The starting design is an antibody Fv modelled against a YlxR domain-containing protein from Actinomycetota. Its heavy chain (HC) sits mainly against a target helix, while its light chain (LC) meets a neighbouring surface rich in arginine.

Target: MPIRTCVGCRERLEQAELVRIRATPDGLARGQGPGRGAYVCPDRVCLDAAIARKAIGRALRTAADADDLARLHSLWPLQPDARARQQK

Starting design: VH: QVQLVQSGAEVKKPGASVKVSCKASGYNILDYFTEWVRQAPRQGLEWMGEILPSINYIRLNQKFKDRVTMTRDTSTSTVYMELSSLRSEDTAVYYCAREGDGIQLAYWGQGTLVTVSS VL: DIVMTQTPLSLSVTPGQPASISCRSSQSLVADDGFNDLYWYLHKPGQPPQLLIYEASKRASGVPDRFSGSGSGTDFTLKISRVEAEDVGVYYCMQGTQLPTTFGGGTKVEIK

Co-folded model of the target and the binder:
């Protein structure tokens, strides 16, 4: 299992212990997929730290939209996809 | 403009504590990490830890974690670092510094000399 | 911890001549995000440290273009194309990739 750095707390952890964020045409999403990833602990405090450092957009080489960051923050660390699909 | 102004020099005895203040102007301390770095005489720079005041999120160099406390007072735009159980090897200049937008240690305070005499 | 090793420990430079400082890390600083989180600072006597270079090669605001950074992975270089009297001090590299943040041992630059 690869070791990754949490861009919030700057600790190195196994990738399985971290949440991966990626850029998609529809905004920021969690999970595997093509392109760069930003890795953050499943702790809302680490997401707050990563946002304050401006580290997510830098890691993804793209602007991190404030609405996307707010959405990730409100659901962190929960996995949103199953619930979000049901609510549509 | 960003400015960090630290408290004045202190002389302490072994076993005492010291609390260094870092008063910020030109920005909101809630929005940025404040970091602490020290330099002992004839030594290099050593990172001590950091605080994000908005959520009181603190990360410490494990070397110091049992002896360092970081606090903030948003009403005075001030961050504090307290080092306890002082030893002679804690004699150093202590700096606060602000993290920039993705840039570590971008702005520095003037430093605070702490002398621990046995 | 990532160990940062600077060479040389000191330089004595004739004004107007180039200077080159090496910094090596014990682990690759090319993080998962592809950035080299390597910084250079100048510590002049009687002043706090001053940021010169971030992301290995980007100059901080107000830093003269005679300063340049290069390198990737574990091997990094700071170059001063023409040393001036105001450049005297101790230069430090720093890694920002993982905690604890660590500095090189410093390189003292003097004018002879």
């Amino acid at each position: 299992m690869p070791i990754r750095t949490c861009v919030g707390c700057r600790e190195r952890l196994e990738q399985a212990e971290l949440v991966r964020i990626r850029a998609t045409p529809d905004g920021l999403a969690r999970g595997q997929g093509p392109g760069r990833g930003a890795y953050v602990c499943p702790d809302r405090v680490c997401l707050d730290a990563a946002i304050a450092r401006k580290a997510i957009g830098r890691a993804l080489r793209t602007a991190a939209d404030a609405d996307d960051l707010a959405r990730l923050h409100s659901l962190w660390p929960l996995q949103p996809d199953a619930r979000a699909r049901q609510q549509k | 403009q960003v400015q960090l102004v630290q408290s004045g020099a202190e002389v302490k005895k072994p076993g005492a504590s010291v609390k260094v203040s870092c008063k910020a102007s030109g920005y909101n301390i809630l929005d940025y990490f404040t970091e602490w770095v020290r330099q002992a005489p004839r030594q290099g720079l050593e990172w001590m830890g950091e605080i994000l005041p908005s959520i009181n999120y603190i990360r410490l160099n494990q070397k110091f974690k049992d002896r360092v406390t970081m606090t903030r007072d948003t009403s005075t735009s001030t961050v504090y670092m307290e080092l306890s159980s002082l030893r002679s090897e804690d004699t150093a200049v202590y700096y606060c510094a602000r993290e920039g937008d993705g840039i570590q240690l971008a702005y520095w305070g003037q430093g605070t000399l702490v002398t621990v005499s046995s | 911890d990532i160990v940062m090793t600077q060479t040389p420990l000191s330089l004595s430079v004739t004004p107007g001549q180039p200077a080159s400082i090496s910094c090596r890390s014990s682990q690759s600083l090319v993080a998962d995000d592809g950035f080299n989180d390597l910084y250079w600072y100048l510590h002049k006597p009687g002043q706090p440290p001053q940021l010169l270079i971030y992301e290995a090669s980007k100059r901080a605001s107000g830093v003269p273009d005679r300063f340049s950074g290069s390198g990737s992975g574990t091997d990094f270089t700071l170059k001063i194309s023409r040393v001036e009297a105001e450049d005297v001090g101790v230069y430090y590299c720093m890694q920002g990739t993982q905690l604890p943040t660590t500095f090189g041992g410093g390189t003292k630059v003097e004018i002879k």

Numbering is sequential along each chain, and residues without HC or LC belong to the target. HC side chains cover the helical face formed by V45, A49 and A52, while acidic residues across the Fv pair with R4, R53 and R58. Every structure and binding outcome here is a computational prediction, not a measurement. Each trial is compared with the template, the best design up to that point.

What happens when HC Y57I is combined with LC G96Y?

Predicted binding is reduced. In the template, HC Y57 in CDR-H2 lies against target C9, V45 and A49, and LC G96 in CDR-L3 only grazes R10. The variant cannot be placed reliably, so its contacts are unknown. Removing a broad ring could cost packing, and adding one beside R10 could crowd it, but the effects cannot be separated.

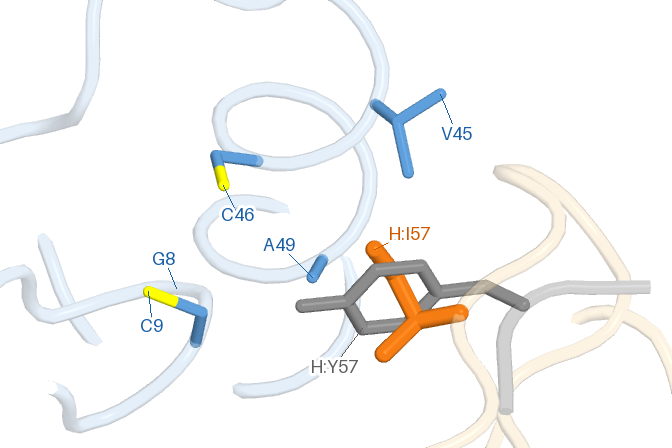
HC Y57I is overlaid on the template's pose near target C9, V45 and A49, with the old side chain gray, the new one orange and target residues blue. Dashes in these pictures mark polar contacts in a single prediction; the text follows the consensus of the predictions, so the two can differ.

How does HC I55N fare?

It scores below the template. HC I55 in CDR-H2 rests on V45 of the target helix. The variant has no dependable pose, but a polar amide is plausibly a poorer partner for valine than the hydrocarbon it replaces.

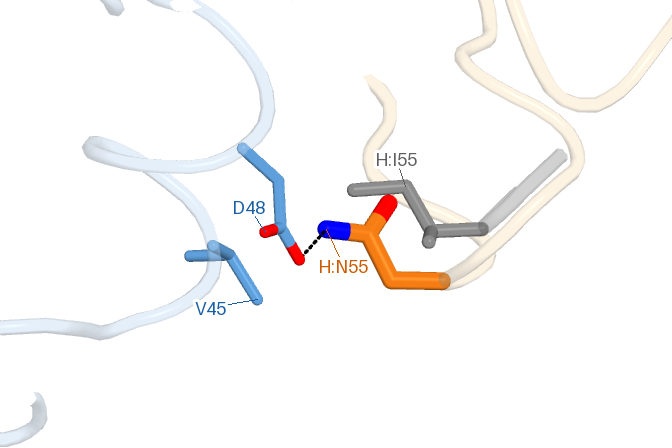
HC I55N is shown beside target V45 and D48.

What does HC F33E do in CDR-H1?

The swap is predicted to be damaging. HC F33 presses against target A49 and R53. Glutamate could in principle pair with the arginine, but no trustworthy pose emerges. Since HC E50 and HC E99 already pair with R53, another acid may add little while sacrificing nonpolar contact.

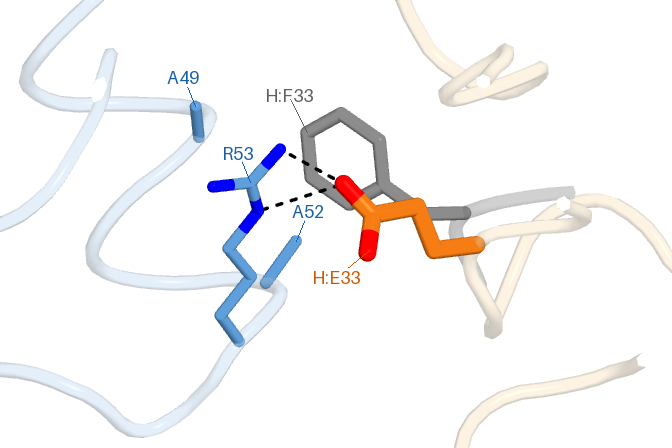
HC F33E is shown with target A49, A52 and R53.

What is the effect of HC Y57D?

Predicted binding is greatly reduced. The tyrosine spans target C9, V45 and A49, a largely nonpolar patch. The variant's placement is uncertain, but aspartate is probably too short to cover that patch and costly to bury, with the acidic D48 nearby as well.

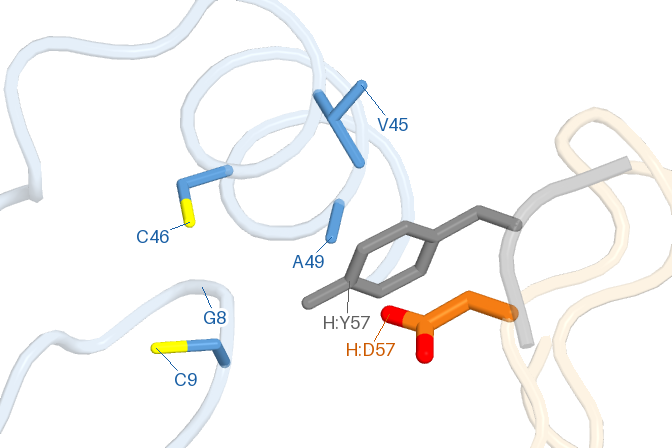
HC Y57D is shown near target C9, V45 and A49.

How does HC I55Y compare with the template?

It scores below it. The isoleucine's contact with target V45 gives way to an arrangement that cannot be modelled with confidence. Taken with the asparagine result, this suggests that the position suits a compact nonpolar side chain, and that tyrosine is too bulky.

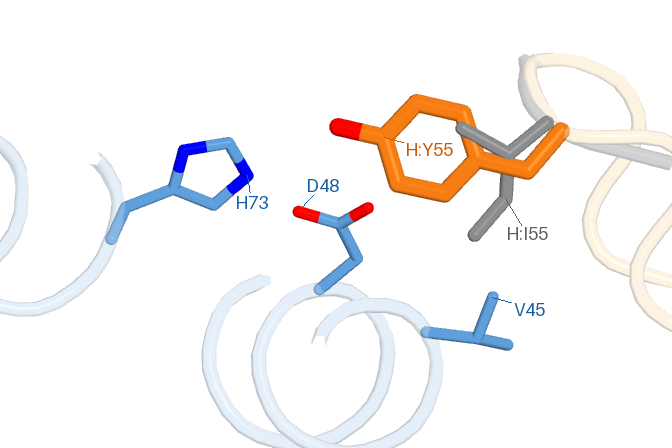
HC I55Y is overlaid on the template's pose near target V45, D48 and H73.

What if HC Y57I is paired with LC T101Q?

The pair is predicted to be damaging. It removes the ring covering target C9, V45 and A49 and lengthens a CDR-L3 residue that only brushes R10. No reliable pose shows the new contacts. Suspicion falls on HC Y57I, common to both pairs so far, though neither trial isolates it.

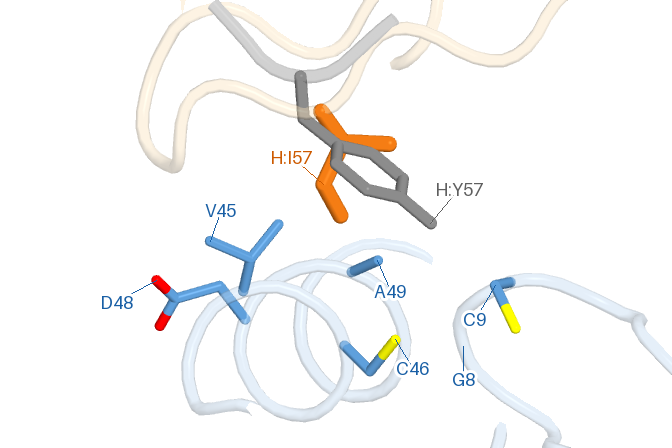
HC Y57I is overlaid on the template's pose near target C9, V45, D48 and A49.

What follows from HC L52F?

Predicted binding is reduced. HC L52 in CDR-H2 sits against target A52. A contact with alanine brings a side chain close to the helix backbone, so a rigid ring may not fit, although the variant's pose is too uncertain to confirm this. The starting design remains the template.

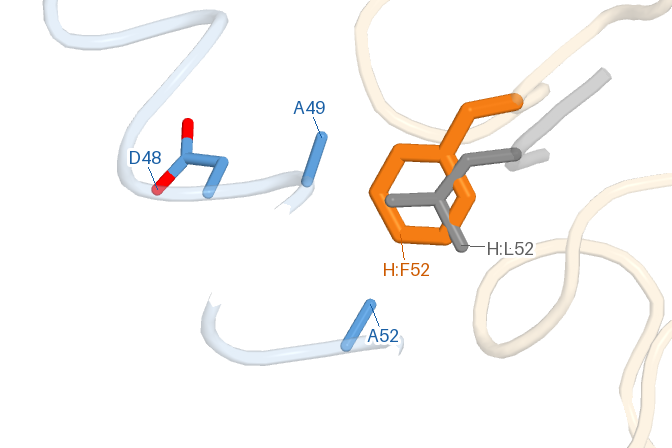
HC L52F is shown beside target D48, A49 and A52.

How do HC I55V and LC L99S fare together?

They score far above the template. HC V55 keeps the contact with target V45 and also meets D48. In CDR-L3, LC L99 leaned on the loop-adjacent strand residue R10, whereas LC S99 forms a backbone-to-backbone hydrogen bond with it. Smaller side chains may allow a closer approach, though neither swap can be credited alone.

Elsewhere, HC E35 gains a salt bridge to R53. The LC D32 salt bridge to R4 is lost, as are hydrogen bonds from HC R59 to C9 and from LC D33 to R36. Both swaps enter the template.

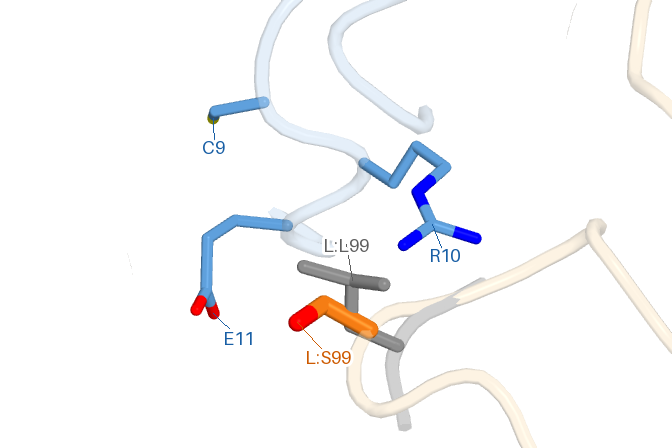
LC L99S is shown with target C9, R10 and E11.

What comes of combining HC D31Y with HC Y57I?

The combination is predicted to be severely damaging. HC Y31 settles on target A52, which the aspartate hardly reached, but HC I57 retains only a glancing contact with C9. The pose shifts: HC F33 leaves A49 and A52 for R10, HC E99 gains a salt bridge to R10, and HC E35 loses its bridge to R53. This fits a role for HC Y57 in anchoring the helix, although the other swap may contribute.

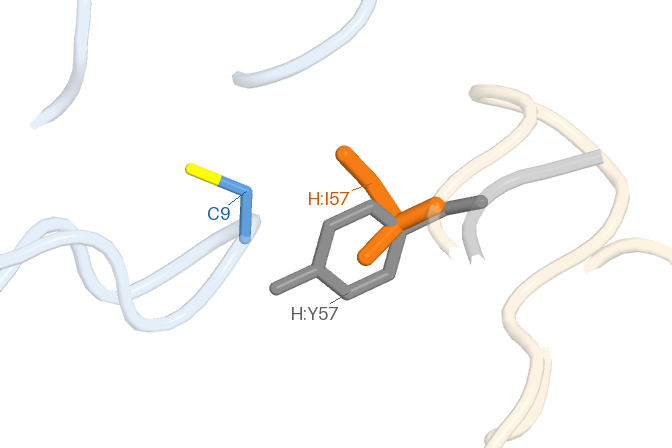
HC Y57I is shown near target C9, with the template overlaid on the new pose.

What about LC F35K together with LC S99Y?

Predicted binding is sharply reduced. In the template, LC F35 in CDR-L1 lies against target R58 and R61, and LC S99 bonds to the backbone of R10. The variant yields no credible pose. Lysine could be repelled by the arginines and tyrosine could disturb the backbone pairing, so either may be responsible.

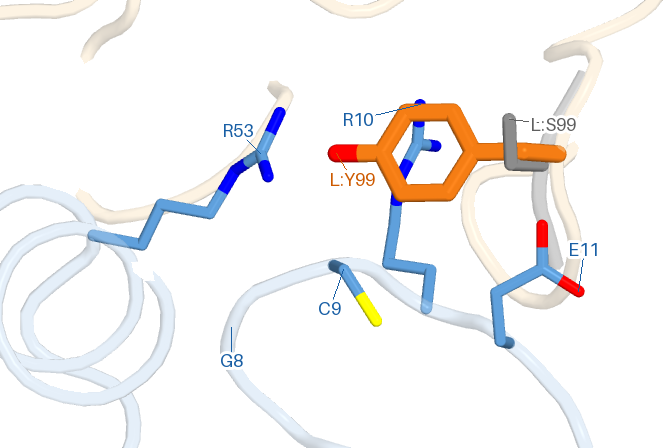
LC S99Y is overlaid on the template's pose near target C9, R10, E11 and R53.

Where does LC A31Y with LC E55W rank?

It scores below the template. LC A31 skims target R58, and its replacement merely skims T5 and R10. In CDR-L2, LC W55 rests on R58 but gives up the glutamate's salt bridge. Contacts with R53 from HC E35, HC G102 and HC I103 also disappear. New bonds to R4, R10 and R58 apparently do not compensate, though the cost cannot be assigned to one swap.

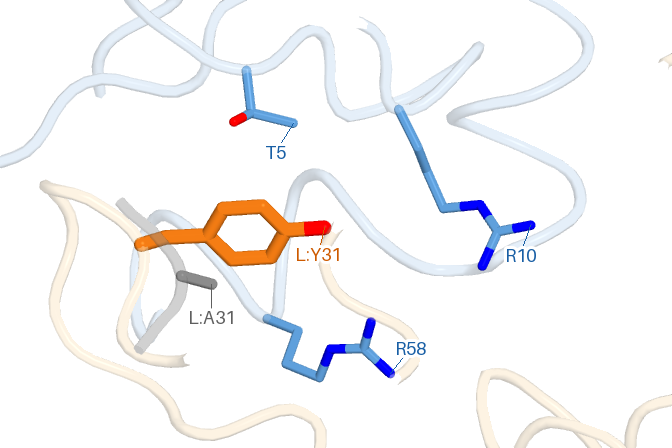
LC A31Y is shown with target T5, R10 and R58.

What does LC Q98M do in CDR-L3?

It is predicted to be strongly damaging. LC Q98 lies against target R12, and the variant cannot be positioned with confidence. A polar amide may suit this charged neighbour better than methionine does, but the contacts do not explain so large an effect.

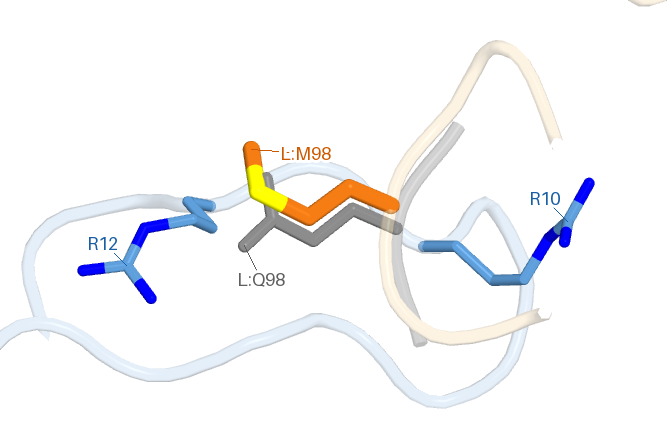
LC Q98M is overlaid on the template's pose near target R10 and R12.

How does the design respond to LC F35I?

Predicted binding is improved. The phenylalanine touched target R58 and R61, while isoleucine keeps only R58, and HC D101 loses contact with K54. A smaller, branched side chain may fit more comfortably against R58, but the contacts alone do not account for the gain. The swap is carried forward.

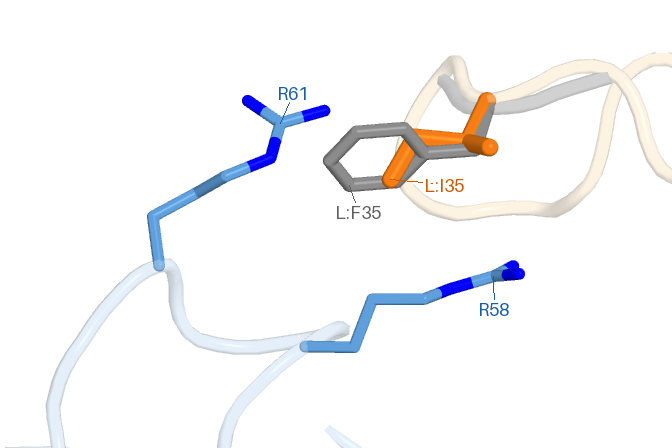
LC F35I is shown beside target R58 and R61.

What happens with LC S99Y on its own?

It scores far below the template. Tyrosine lies against target R10 and hydrogen-bonds to it, but the backbone-to-backbone bond is gone. So are the LC T101 hydrogen bond to R10 and the packing of HC R59 against E11, although HC L52 gains contact with A49. Bulk here probably prevents close backbone pairing. This swap could also explain the earlier result with LC F35K, leaving the lysine's own effect unknown.

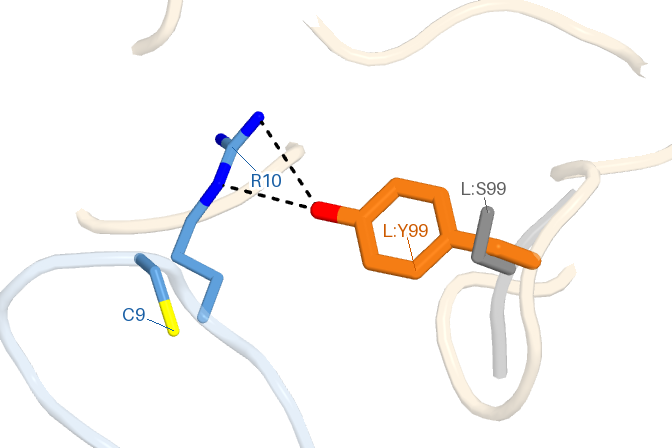
LC S99Y is shown near target C9 and R10, with the template overlaid on the new pose.

What is the result of HC F33I?

The swap is predicted to be advantageous. Isoleucine keeps the contacts with target A49 and R53 while giving up A52. HC D101 regains K54, but HC R59 loses its salt bridge to E11 and LC G96 its hydrogen bond to R10, so the contacts offer no simple explanation. Alongside HC F33E, the result suggests that this position needs nonpolar character but no ring. HC I33 joins the template.

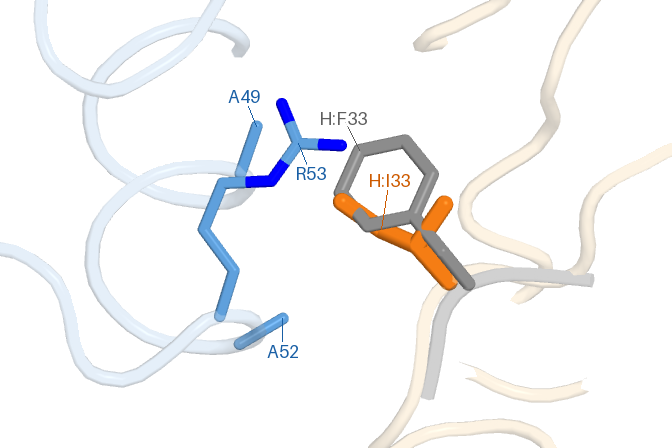
HC F33I is shown with target A49, A52 and R53.

How does HC E99D fare in CDR-H3?

It is predicted to be tolerated, scoring about level with the template. The shorter acid keeps the salt bridge to target R53 but no longer packs against it. Hydrogen bonds appear from HC Y57 to R53 and from HC Q104 to R10, while salt bridges from HC E35 to R53 and from LC E55 to R58 vanish. These changes may roughly cancel, and the swap is not kept.

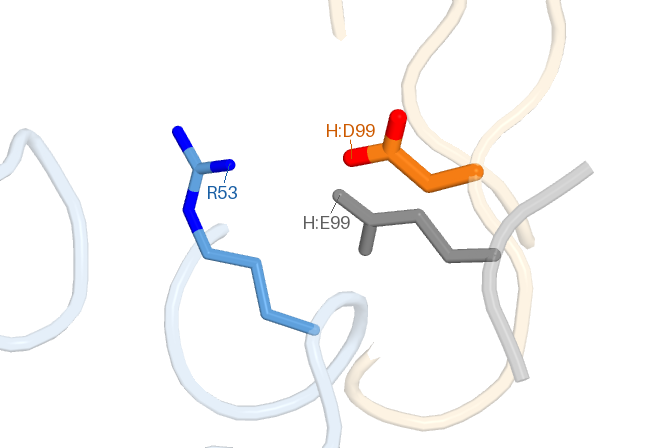
HC E99D is shown beside target R53.

The best design overall carries HC F33I, HC I55V, LC F35I and LC L99S. It scores far above the starting design, and its interface is predicted with confidence.

Final design: VH: QVQLVQSGAEVKKPGASVKVSCKASGYNILDYITEWVRQAPRQGLEWMGEILPSVNYIRLNQKFKDRVTMTRDTSTSTVYMELSSLRSEDTAVYYCAREGDGIQLAYWGQGTLVTVSS VL: DIVMTQTPLSLSVTPGQPASISCRSSQSLVADDGINDLYWYLHKPGQPPQLLIYEASKRASGVPDRFSGSGSGTDFTLKISRVEAEDVGVYYCMQGTQSPTTFGGGTKVEIK

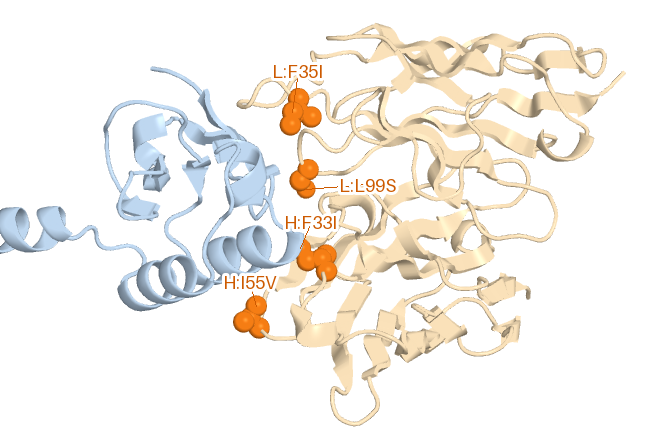
The final complex is shown with the target pale blue, the binder pale orange and side chains that differ from the start as orange spheres.

Against this target, the predictions favor acidic side chains around the arginines and closely fitted nonpolar ones along the helix. Target R53 pairs with HC E35, HC E50 and HC E99, where aspartate also serves, and its backbone bonds to HC G102. R58 pairs with LC D33, LC D37 and LC E55. R10 is held by HC E50, HC I103, LC S99 and LC T101, and R12 by LC D32 and LC Q98.

On the helix, the favored side chains are tyrosine at HC 57, leucine at HC 52 and a compact aliphatic residue at HC 55. Isoleucine is preferred to phenylalanine at both HC 33 and LC 35, and a small residue at LC 99 appears to suit backbone pairing with R10. The predictions argue against acids at HC 33 or HC 57, asparagine at HC 55, methionine at LC 98, and the aromatic rings tried at HC 52, HC 55 and LC 99.